Interviewer: The target is 2'-5' RNA ligase from Spirochaetota, possibly one domain of it, and the binder is an 83-residue minibinder.
Target sequence: MEFSISIQPDEDLKKQIDSLRYHYDRKLLRENAPYIKVYGPVESFINLKKISVLVTDYFKQKKRFRIHTDMIGFLDSEKTIFLNITAPLKIREIYEDLKKIINLPEPPFFFPHIEIAKNHSLEELETIYEELKENEIHYNSFCENIAIHFKEGHFWEEYASFVL
Starting binder, the first template: MRIKLSKEELEELFQILKKIHNAVNEEFFEFLRYYAKKGEPDSKTVKDAKKLFKEYLEATDEALVEIDERLEEVEEEEKKKKN

Computed backbone of the complex, before any changes:
Amino acid sequence: MEFSISIQPDEDLKKQIDSLRYHYDRKLLRENAPYIKVYGPVESFINLKKISVLVTDYFKQKKRFRIHTDMIGFLDSEKTIFLNITAPLKIREIYEDLKKIINLPEPPFFFPHIEIAKNHSLEELETIYEELKENEIHYNSFCENIAIHFKEGHFWEEYASFVL
Amino acid sequence: MRIKLSKEELEELFQILKKIHNAVNEEFFEFLRYYAKKGEPDSKTVKDAKKLFKEYLEATDEALVEIDERLEEVEEEEKKKKN
């Protein structure tokens, strides 16, 4: 069973991301909410209900926090244009804590970002990237919503969500 | 040092550090893209660069969060004085 733990940007940042996706990747807009994956995606045999209890208990002590997104990134190996998270230390602390609590032998990589476009050829992505770099992009968000998703076939479904 | 920065000075410092952090991060991503296109994504050069960039980016990230926390503290103090 494959799962992920994510934080959701506030409505203002979500609207900005949805606008970018509308112009550059409407499939992504339709299929995915603009989550920031803090832990995962990762394969585990651990019961998802057990993971949900551990995660819920962990977040009871956490307060909402700010993030900043003001850099467009592009990685060929991921075939993805994304918003990079500036000052991700709060997210790194959460990742490190969840890594200890869930305690998988092969923990997921830590790479907090928000996908903008990925359903294109590398050549198309390079063109989109050069267009986006010309724009001055500066977004801030409060993060107060946490979600747990699991993969059902090719789709990610929400298992649980809660507010900080 | 006993001198505290004003809210405006903290905001300006945050923006300067953020621009530096983002410029380094952009160069890191361009570096990774160059070596991926070259067919050498796992070379010693890339491995050594990942370590260097990671150390720098983490240090500047810690500084940015510290400033953010100080800004939150200044805002809290201003609320108490008005109440």
Both the structures and the effects of each change come from computation, not from experiment. The first candidate carries Glu62His, in the second helix of the binder. How does it fare?

Designer: It is predicted to bind about as tightly as the template, which therefore stays. Glu62 lies against the target's Leu89, and His62 does the same. Around it, the binder's His21 gains a hydrogen bond to the backbone of Ala87, while Glu58 loses its salt bridge with Arg92 and Asp61 its hydrogen bond to the Ala87 backbone. These gains and losses may roughly cancel.

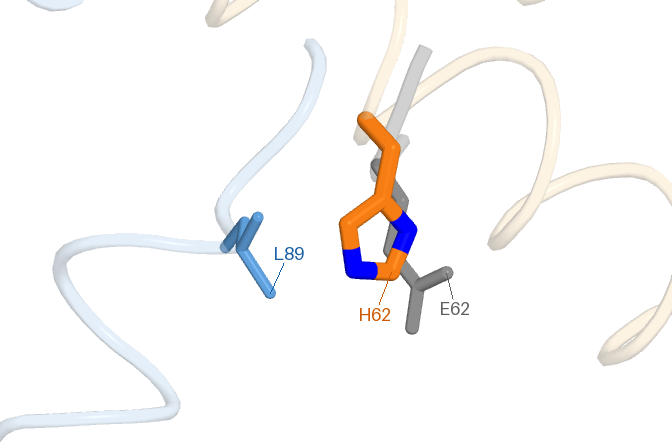
Close-up of Glu62His, with the old side chain gray, the new one orange and the target's Leu89 blue. The close-ups each come from a single predicted structure, whose polar contacts are dashed; the text counts only contacts that most of the models share.

Interviewer: Next is Phe29His, in the first helix. What becomes of it?

Designer: This one is predicted to bind more weakly, so the template is kept. Phe29 sits among the target's Met71, Gly73, Leu75, Phe82 and Asn84, a mostly greasy surface. The placement of His29 is too uncertain to list contacts for it. A likely reason for the loss is polarity: histidine is less at home than phenylalanine against such nonpolar neighbors.

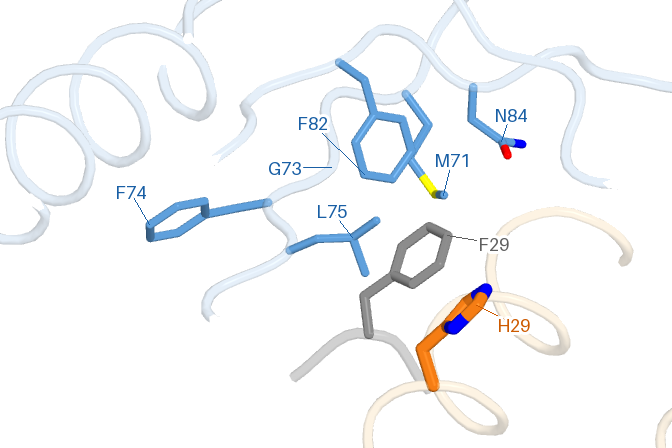
Close-up of Phe29His beside the target's Met71, Gly73, Phe74, Leu75, Phe82 and Asn84.

Interviewer: One residue along, a candidate has Glu30Pro. Does the helix accept it?

Designer: The prediction is weaker binding, and the template does not change. Glu30 makes a hydrogen bond to the target's Tyr129. Proline has no polar side-chain group to replace that bond, and it tends to disturb the middle of a helix; either could account for the drop. The model gives no reliable position for Pro30.

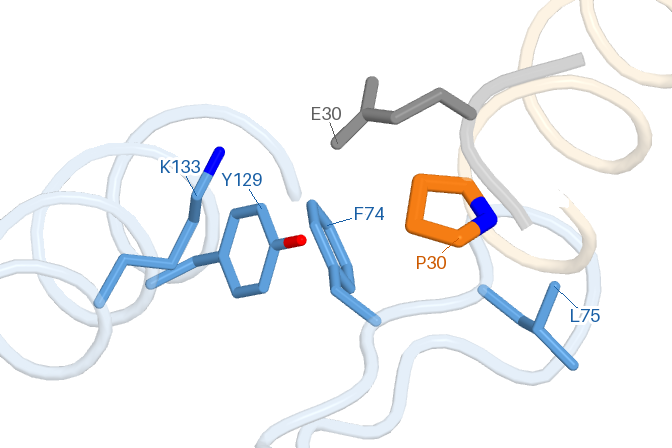
Close-up of Glu30Pro, the variant laid onto the earlier design's pose, with the target's Phe74, Leu75, Tyr129 and Lys133.

Interviewer: Proline also appears at position 62, as Glu62Pro. What is the outcome there?

Designer: It is predicted to bind far more tightly, and it becomes the new template. Pro62 still rests on the target's Leu89, as Glu62 did. Elsewhere, Asn25 gains a hydrogen bond to Asn84 and Glu72 reaches Phe142. Against that, Asn22 loses its hydrogen bond to Thr86, Glu58 its salt bridge with Arg92, and Asp61 its bond to the Ala87 backbone, while Lys54 comes near Arg92, a like charge. The contacts do not explain so large a gain.

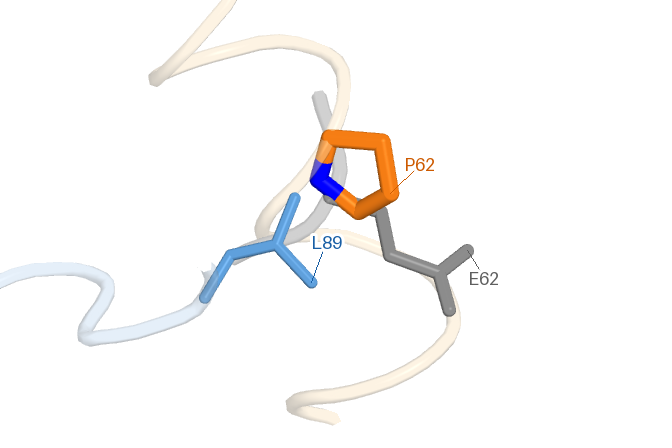
Close-up of Glu62Pro beside the target's Leu89.

Interviewer: With Pro62 in place, the next candidate has Val65Ser, further along the second helix. Where does that lead?

Designer: To a prediction of weaker binding; the template with Pro62 stays. Val65 touches the target's Leu89, and so does Ser65, so the contact survives in name. Serine is smaller and more polar, though, and probably offers that leucine a poorer nonpolar surface. Lys54 also moves out of Arg92's neighborhood, which evidently does not make up for the change.

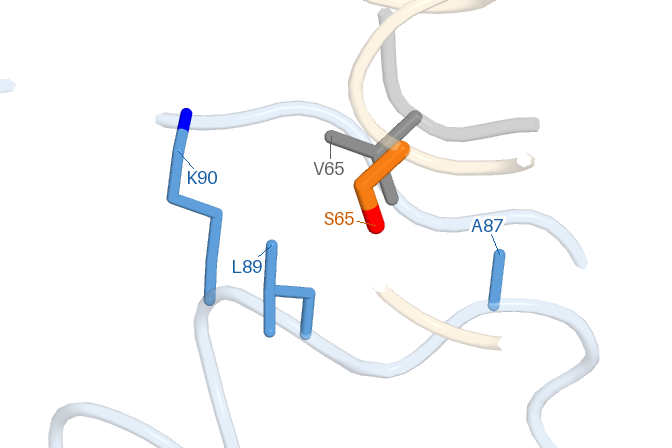
Close-up of Val65Ser with the target's Ala87, Leu89 and Lys90.

Interviewer: Now Asp61Glu, which keeps the charge and lengthens the side chain. Does the extra length matter?

Designer: Not overall: it is predicted to bind about as tightly as the template, so it is not carried forward. The contacts do change. Asp61 touches only Ala87 of the target, whereas Glu61 also reaches Pro88 and Leu89, hydrogen-bonds to the backbone of Leu89 and forms a salt bridge with Arg92. In the same model, the binder's Glu26 loses its salt bridge with Lys133, which may offset part of the benefit.

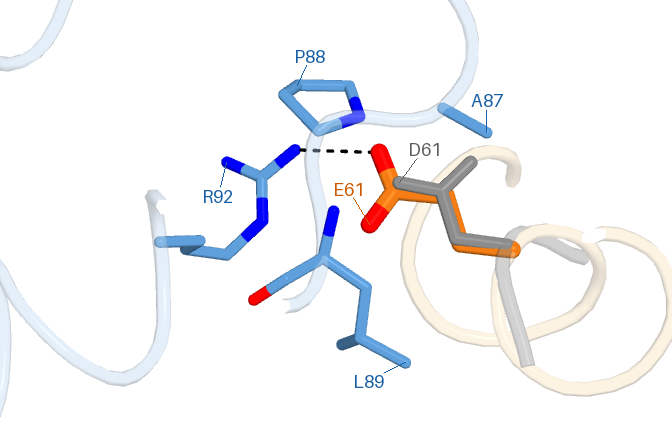
Close-up of Asp61Glu with the target's Ala87, Pro88, Leu89 and Arg92.

Interviewer: Asp68Trp trades a small acid for a large aromatic. What does that do?

Designer: Little, in the end; predicted binding is about level with the template, which stays. Asp68 has a salt bridge with the target's Arg66 and a hydrogen bond to His68. Trp68 gives up both and spreads over His68, Thr86 and Ala87. Nearby, Glu72 picks up a salt bridge with Arg66 but leaves Phe142, and Glu69 loses its salt bridge with Lys90. Broader aromatic contact seems to pay for the lost charge pairing, without surplus.

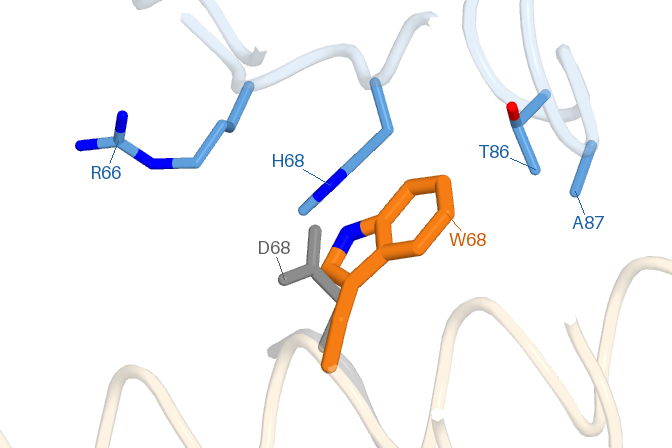
Close-up of Asp68Trp with the target's Arg66, His68, Thr86 and Ala87.

Interviewer: Back at position 29, a candidate has Phe29Tyr. How does tyrosine do?

Designer: It is predicted to match the template, neither better nor worse, so Phe29 remains. Tyr29 keeps the contacts with the target's Met71, Leu75, Phe82 and Asn84 and adds a hydrogen bond to Asn84. Asn25, however, loses its own hydrogen bond to that same asparagine. One bond seems to replace the other, while the aromatic ring stays among its nonpolar neighbors.

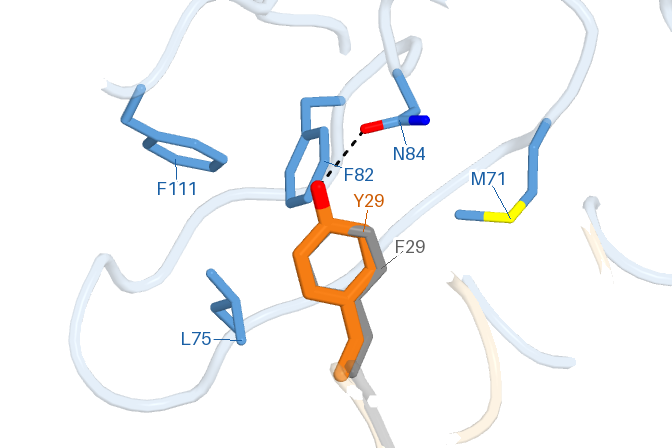
Close-up of Phe29Tyr with the target's Met71, Leu75, Phe82, Asn84 and Phe111.

Interviewer: Lys54Arg keeps a positive charge near the start of the second helix. Is there any effect?

Designer: None to speak of: the candidate is predicted to bind about as tightly, and the template is unchanged. Lys54 sits close to the target's Arg92, positive near positive. Arg54 has the same unfavorable neighbor but gains a salt bridge with Glu96. The new attraction perhaps counts for little while the old repulsion remains.

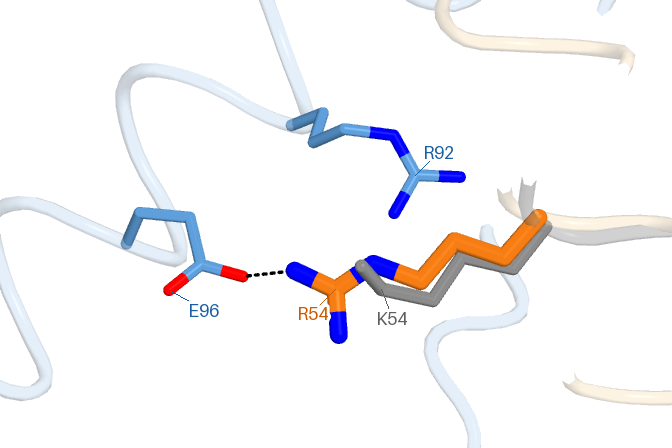
Close-up of Lys54Arg with the target's Arg92 and Glu96.

Interviewer: The next candidate joins two substitutions, Arg33Lys + Glu72Asp, one on each helix. What happens?

Designer: Predicted binding becomes far weaker, and the template holds. Arg33 lies against the target's Phe74 and Asp76 and forms salt bridges with Asp76 and Glu126. Glu72 touches Phe142. Neither new side chain has a dependable position in the model. Both substitutions preserve charge, so charge alone cannot explain the loss, and this candidate cannot show which of the two is responsible.

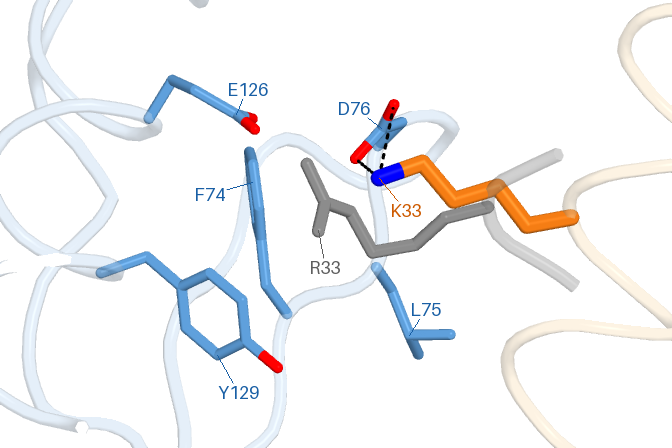
Close-up of Arg33Lys from the paired candidate, with the target's Phe74, Leu75, Asp76, Glu126 and Tyr129.

Interviewer: Glu69Trp puts another tryptophan on the second helix. Does it find a place?

Designer: No; this candidate is predicted to bind far more weakly, and the template keeps Glu69. That glutamate forms a salt bridge with the target's Lys90. Trp69 settles into no lasting contact with the target. The likely cost is the lost charge pairing, with no aromatic contact to compensate.

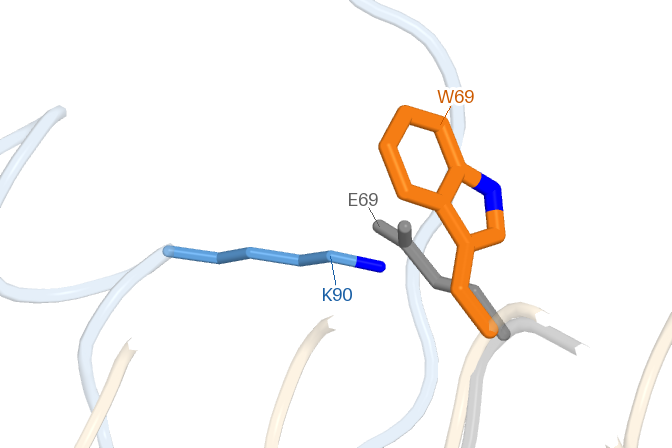
Close-up of Glu69Trp beside the target's Lys90.

Interviewer: And a tryptophan on the first helix, His21Trp?

Designer: Here the prediction is tighter binding, and Trp21 joins Pro62 in the new template. His21 touches only Ala87 of the target, while Trp21 covers Thr86, Ala87 and Pro88. Asp61 now also reaches Pro88, hydrogen-bonds to the backbone of Leu89 and forms a salt bridge with Arg92. The larger, less polar ring probably suits this loop better.

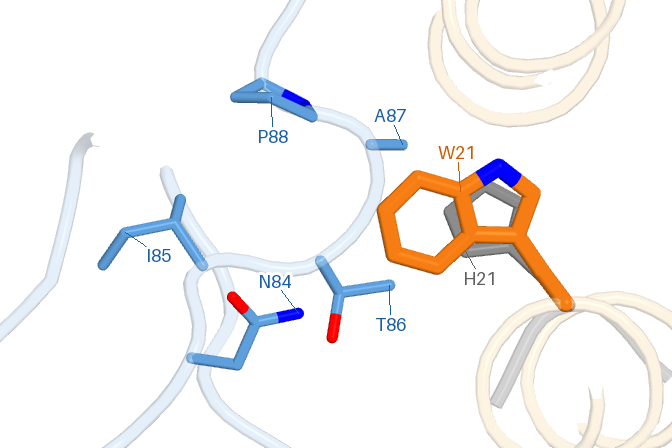
Close-up of His21Trp with the target's Asn84, Ile85, Thr86, Ala87 and Pro88.

Interviewer: Another pair follows: Lys18Phe + Glu58Asp. How does the template compare?

Designer: The template stays well ahead, since this candidate is predicted to bind far more weakly. Lys18 lies against the target's Asp70 and Thr86 and forms a salt bridge with Asp70; Glu58 does the same kind of work at Arg92. Neither replacement is placed with confidence. Phenylalanine cannot form the salt bridge to Asp70, which may contribute, but the two effects cannot be separated.

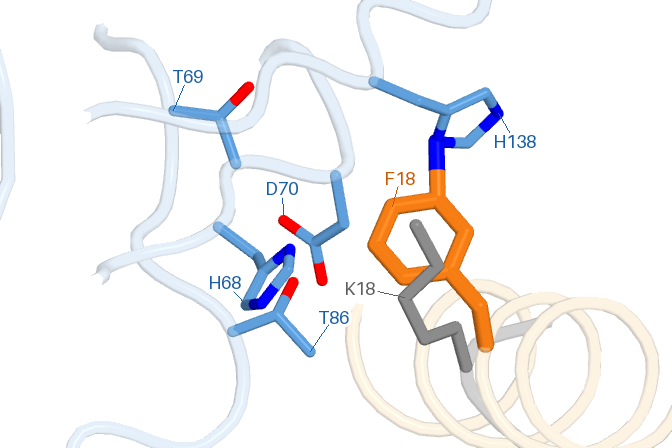
Close-up of Lys18Phe from the paired candidate, with the target's His68, Thr69, Asp70, Thr86 and His138.

Interviewer: Asn22Val replaces a polar residue on the first helix with a greasy one. Does that help?

Designer: It is predicted to bind about as tightly as the template, so Asn22 stays. Asn22 rests on the target's Met71; Val22 touches Met71 and Asp70. Phe29 gains Phe111 but leaves Asn84, Trp21 leaves Pro88, and Glu58 no longer lies against Arg92. The modest local gain may be balanced by those losses.

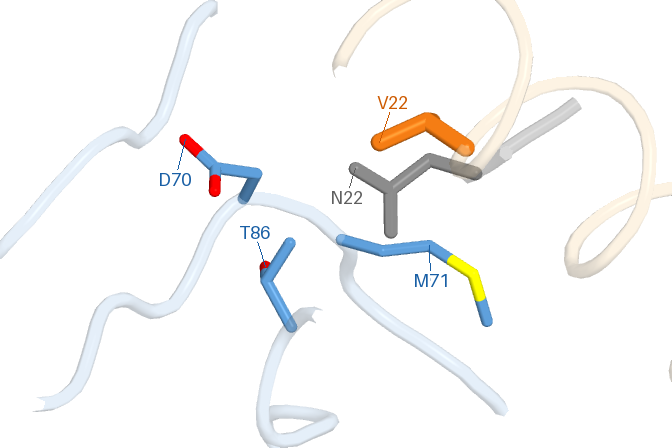
Close-up of Asn22Val with the target's Asp70, Met71 and Thr86.

Interviewer: Arg33Lys returns in Asn25Glu + Arg33Lys. Is the result any different this time?

Designer: Yes: predicted binding is about equal to the template's, which is retained. Glu25 keeps the contact with the target's Met71 and the hydrogen bond to Asn84. Lys33 still lies against Phe74 and Asp76 but lacks arginine's salt bridges with Asp76 and Glu126. So Arg33Lys is not ruinous in every setting. That points some suspicion at Glu72Asp in the earlier pair, though Asn25Glu could be masking a cost here.

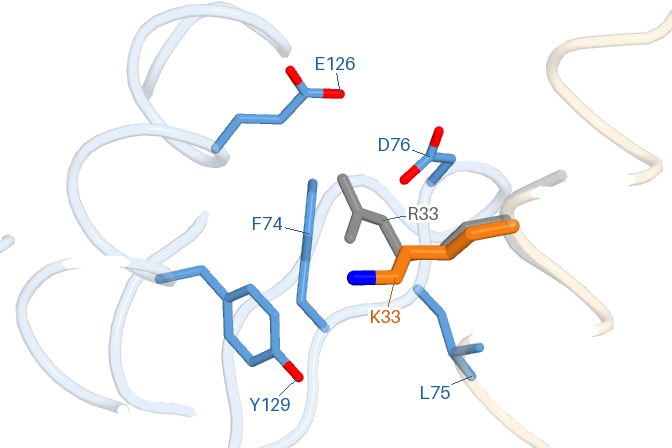
Close-up of Arg33Lys from this pair, with the target's Phe74, Leu75, Asp76, Glu126 and Tyr129.

Interviewer: Next come two neighbors on the second helix, Leu64Met + Val65Ala. What is their combined effect?

Designer: Together they are predicted to bind more weakly, and the template remains. Met64 still touches the target's Ala87, and Ala65 still touches Leu89. Alanine is smaller than valine and presumably covers less of that leucine, but the methionine may share the blame. Asp61 also loses its contact with Pro88, and Lys18 its contact with Thr86.

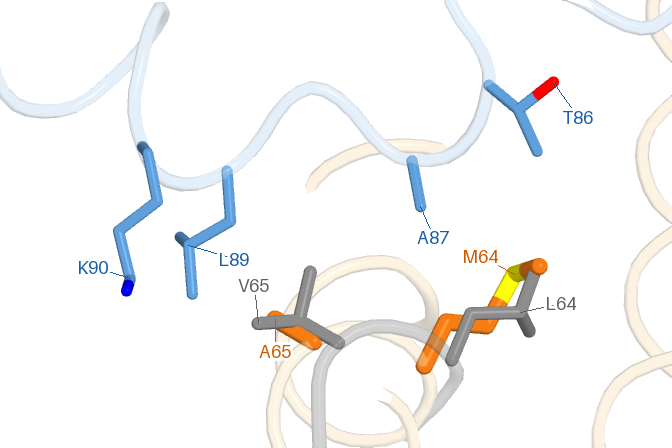
Close-up of Leu64Met + Val65Ala with the target's Thr86, Ala87, Leu89 and Lys90.

Interviewer: The last candidate is Asp61Glu + Glu72Val. Where does it land?

Designer: It is predicted to bind more tightly, and it replaces the template. Glu61 keeps what Asp61 has in this template, the hydrogen bond to the Leu89 backbone and the salt bridge with Arg92, though it leaves Pro88. Val72 touches the target's Arg66, as Glu72 does, and adds Phe142, a nonpolar match. Asp61Glu alone makes little difference in the earlier template, which hints that Val72 matters more, but that template lacks Trp21, so the credit stays shared.

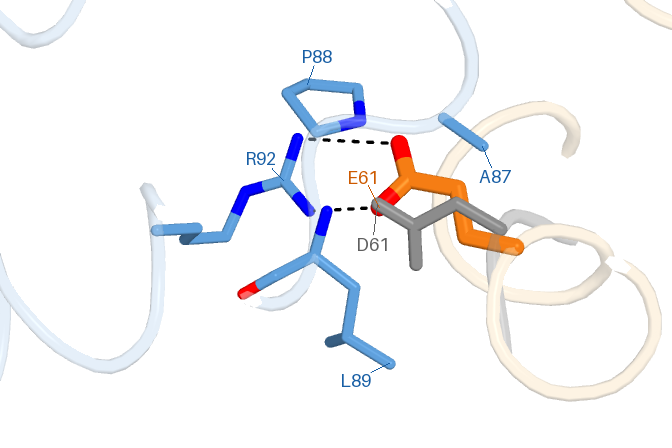
Close-up of Asp61Glu from this pair, with the target's Ala87, Pro88, Leu89 and Arg92.

Interviewer: Which design is the overall best, then?

Designer: That last one, with Trp21, Glu61, Pro62 and Val72. It is predicted to bind far more tightly than the starting design.
Final binder: MRIKLSKEELEELFQILKKIWNAVNEEFFEFLRYYAKKGEPDSKTVKDAKKLFKEYLEATEPALVEIDERLVEVEEEEKKKKN

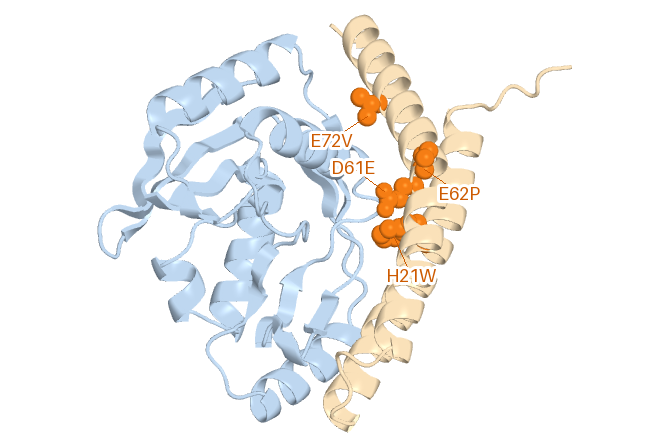
The whole final complex, target pale blue and binder pale orange, with the side chains that differ from the start as orange spheres.

Interviewer: What does this target want from a binder?

Designer: The predictions favor nonpolar side chains at the center and charges matched around them. On the first helix, position 29 wants phenylalanine or tyrosine among Met71, Leu75 and Phe82; histidine is weaker. Position 21 favors tryptophan over the Thr86 to Pro88 loop. On the second helix, valine at 65 suits Leu89 better than serine, and probably better than alanine. Valine at 72, near Phe142, looks promising, though it is tested only alongside Asp61Glu.

The target's positive residues call for acids: Glu69 for Lys90, and Glu58 and an acid at 61 for Arg92. At 61, either length serves. Lys18 faces Asp70, and Arg33 faces Asp76 and Glu126; lysine at 33 is tolerated in one pairing but not in another. Position 68 accepts either an acid or tryptophan, and 22 and 54 also tolerate change.

What to avoid is a large aromatic at 69, proline at 30, and disturbing 18 and 58 together. Proline at 62 is strongly favored, but for reasons the contacts do not reveal, so it is a lesson about that position and not about proline in helices generally.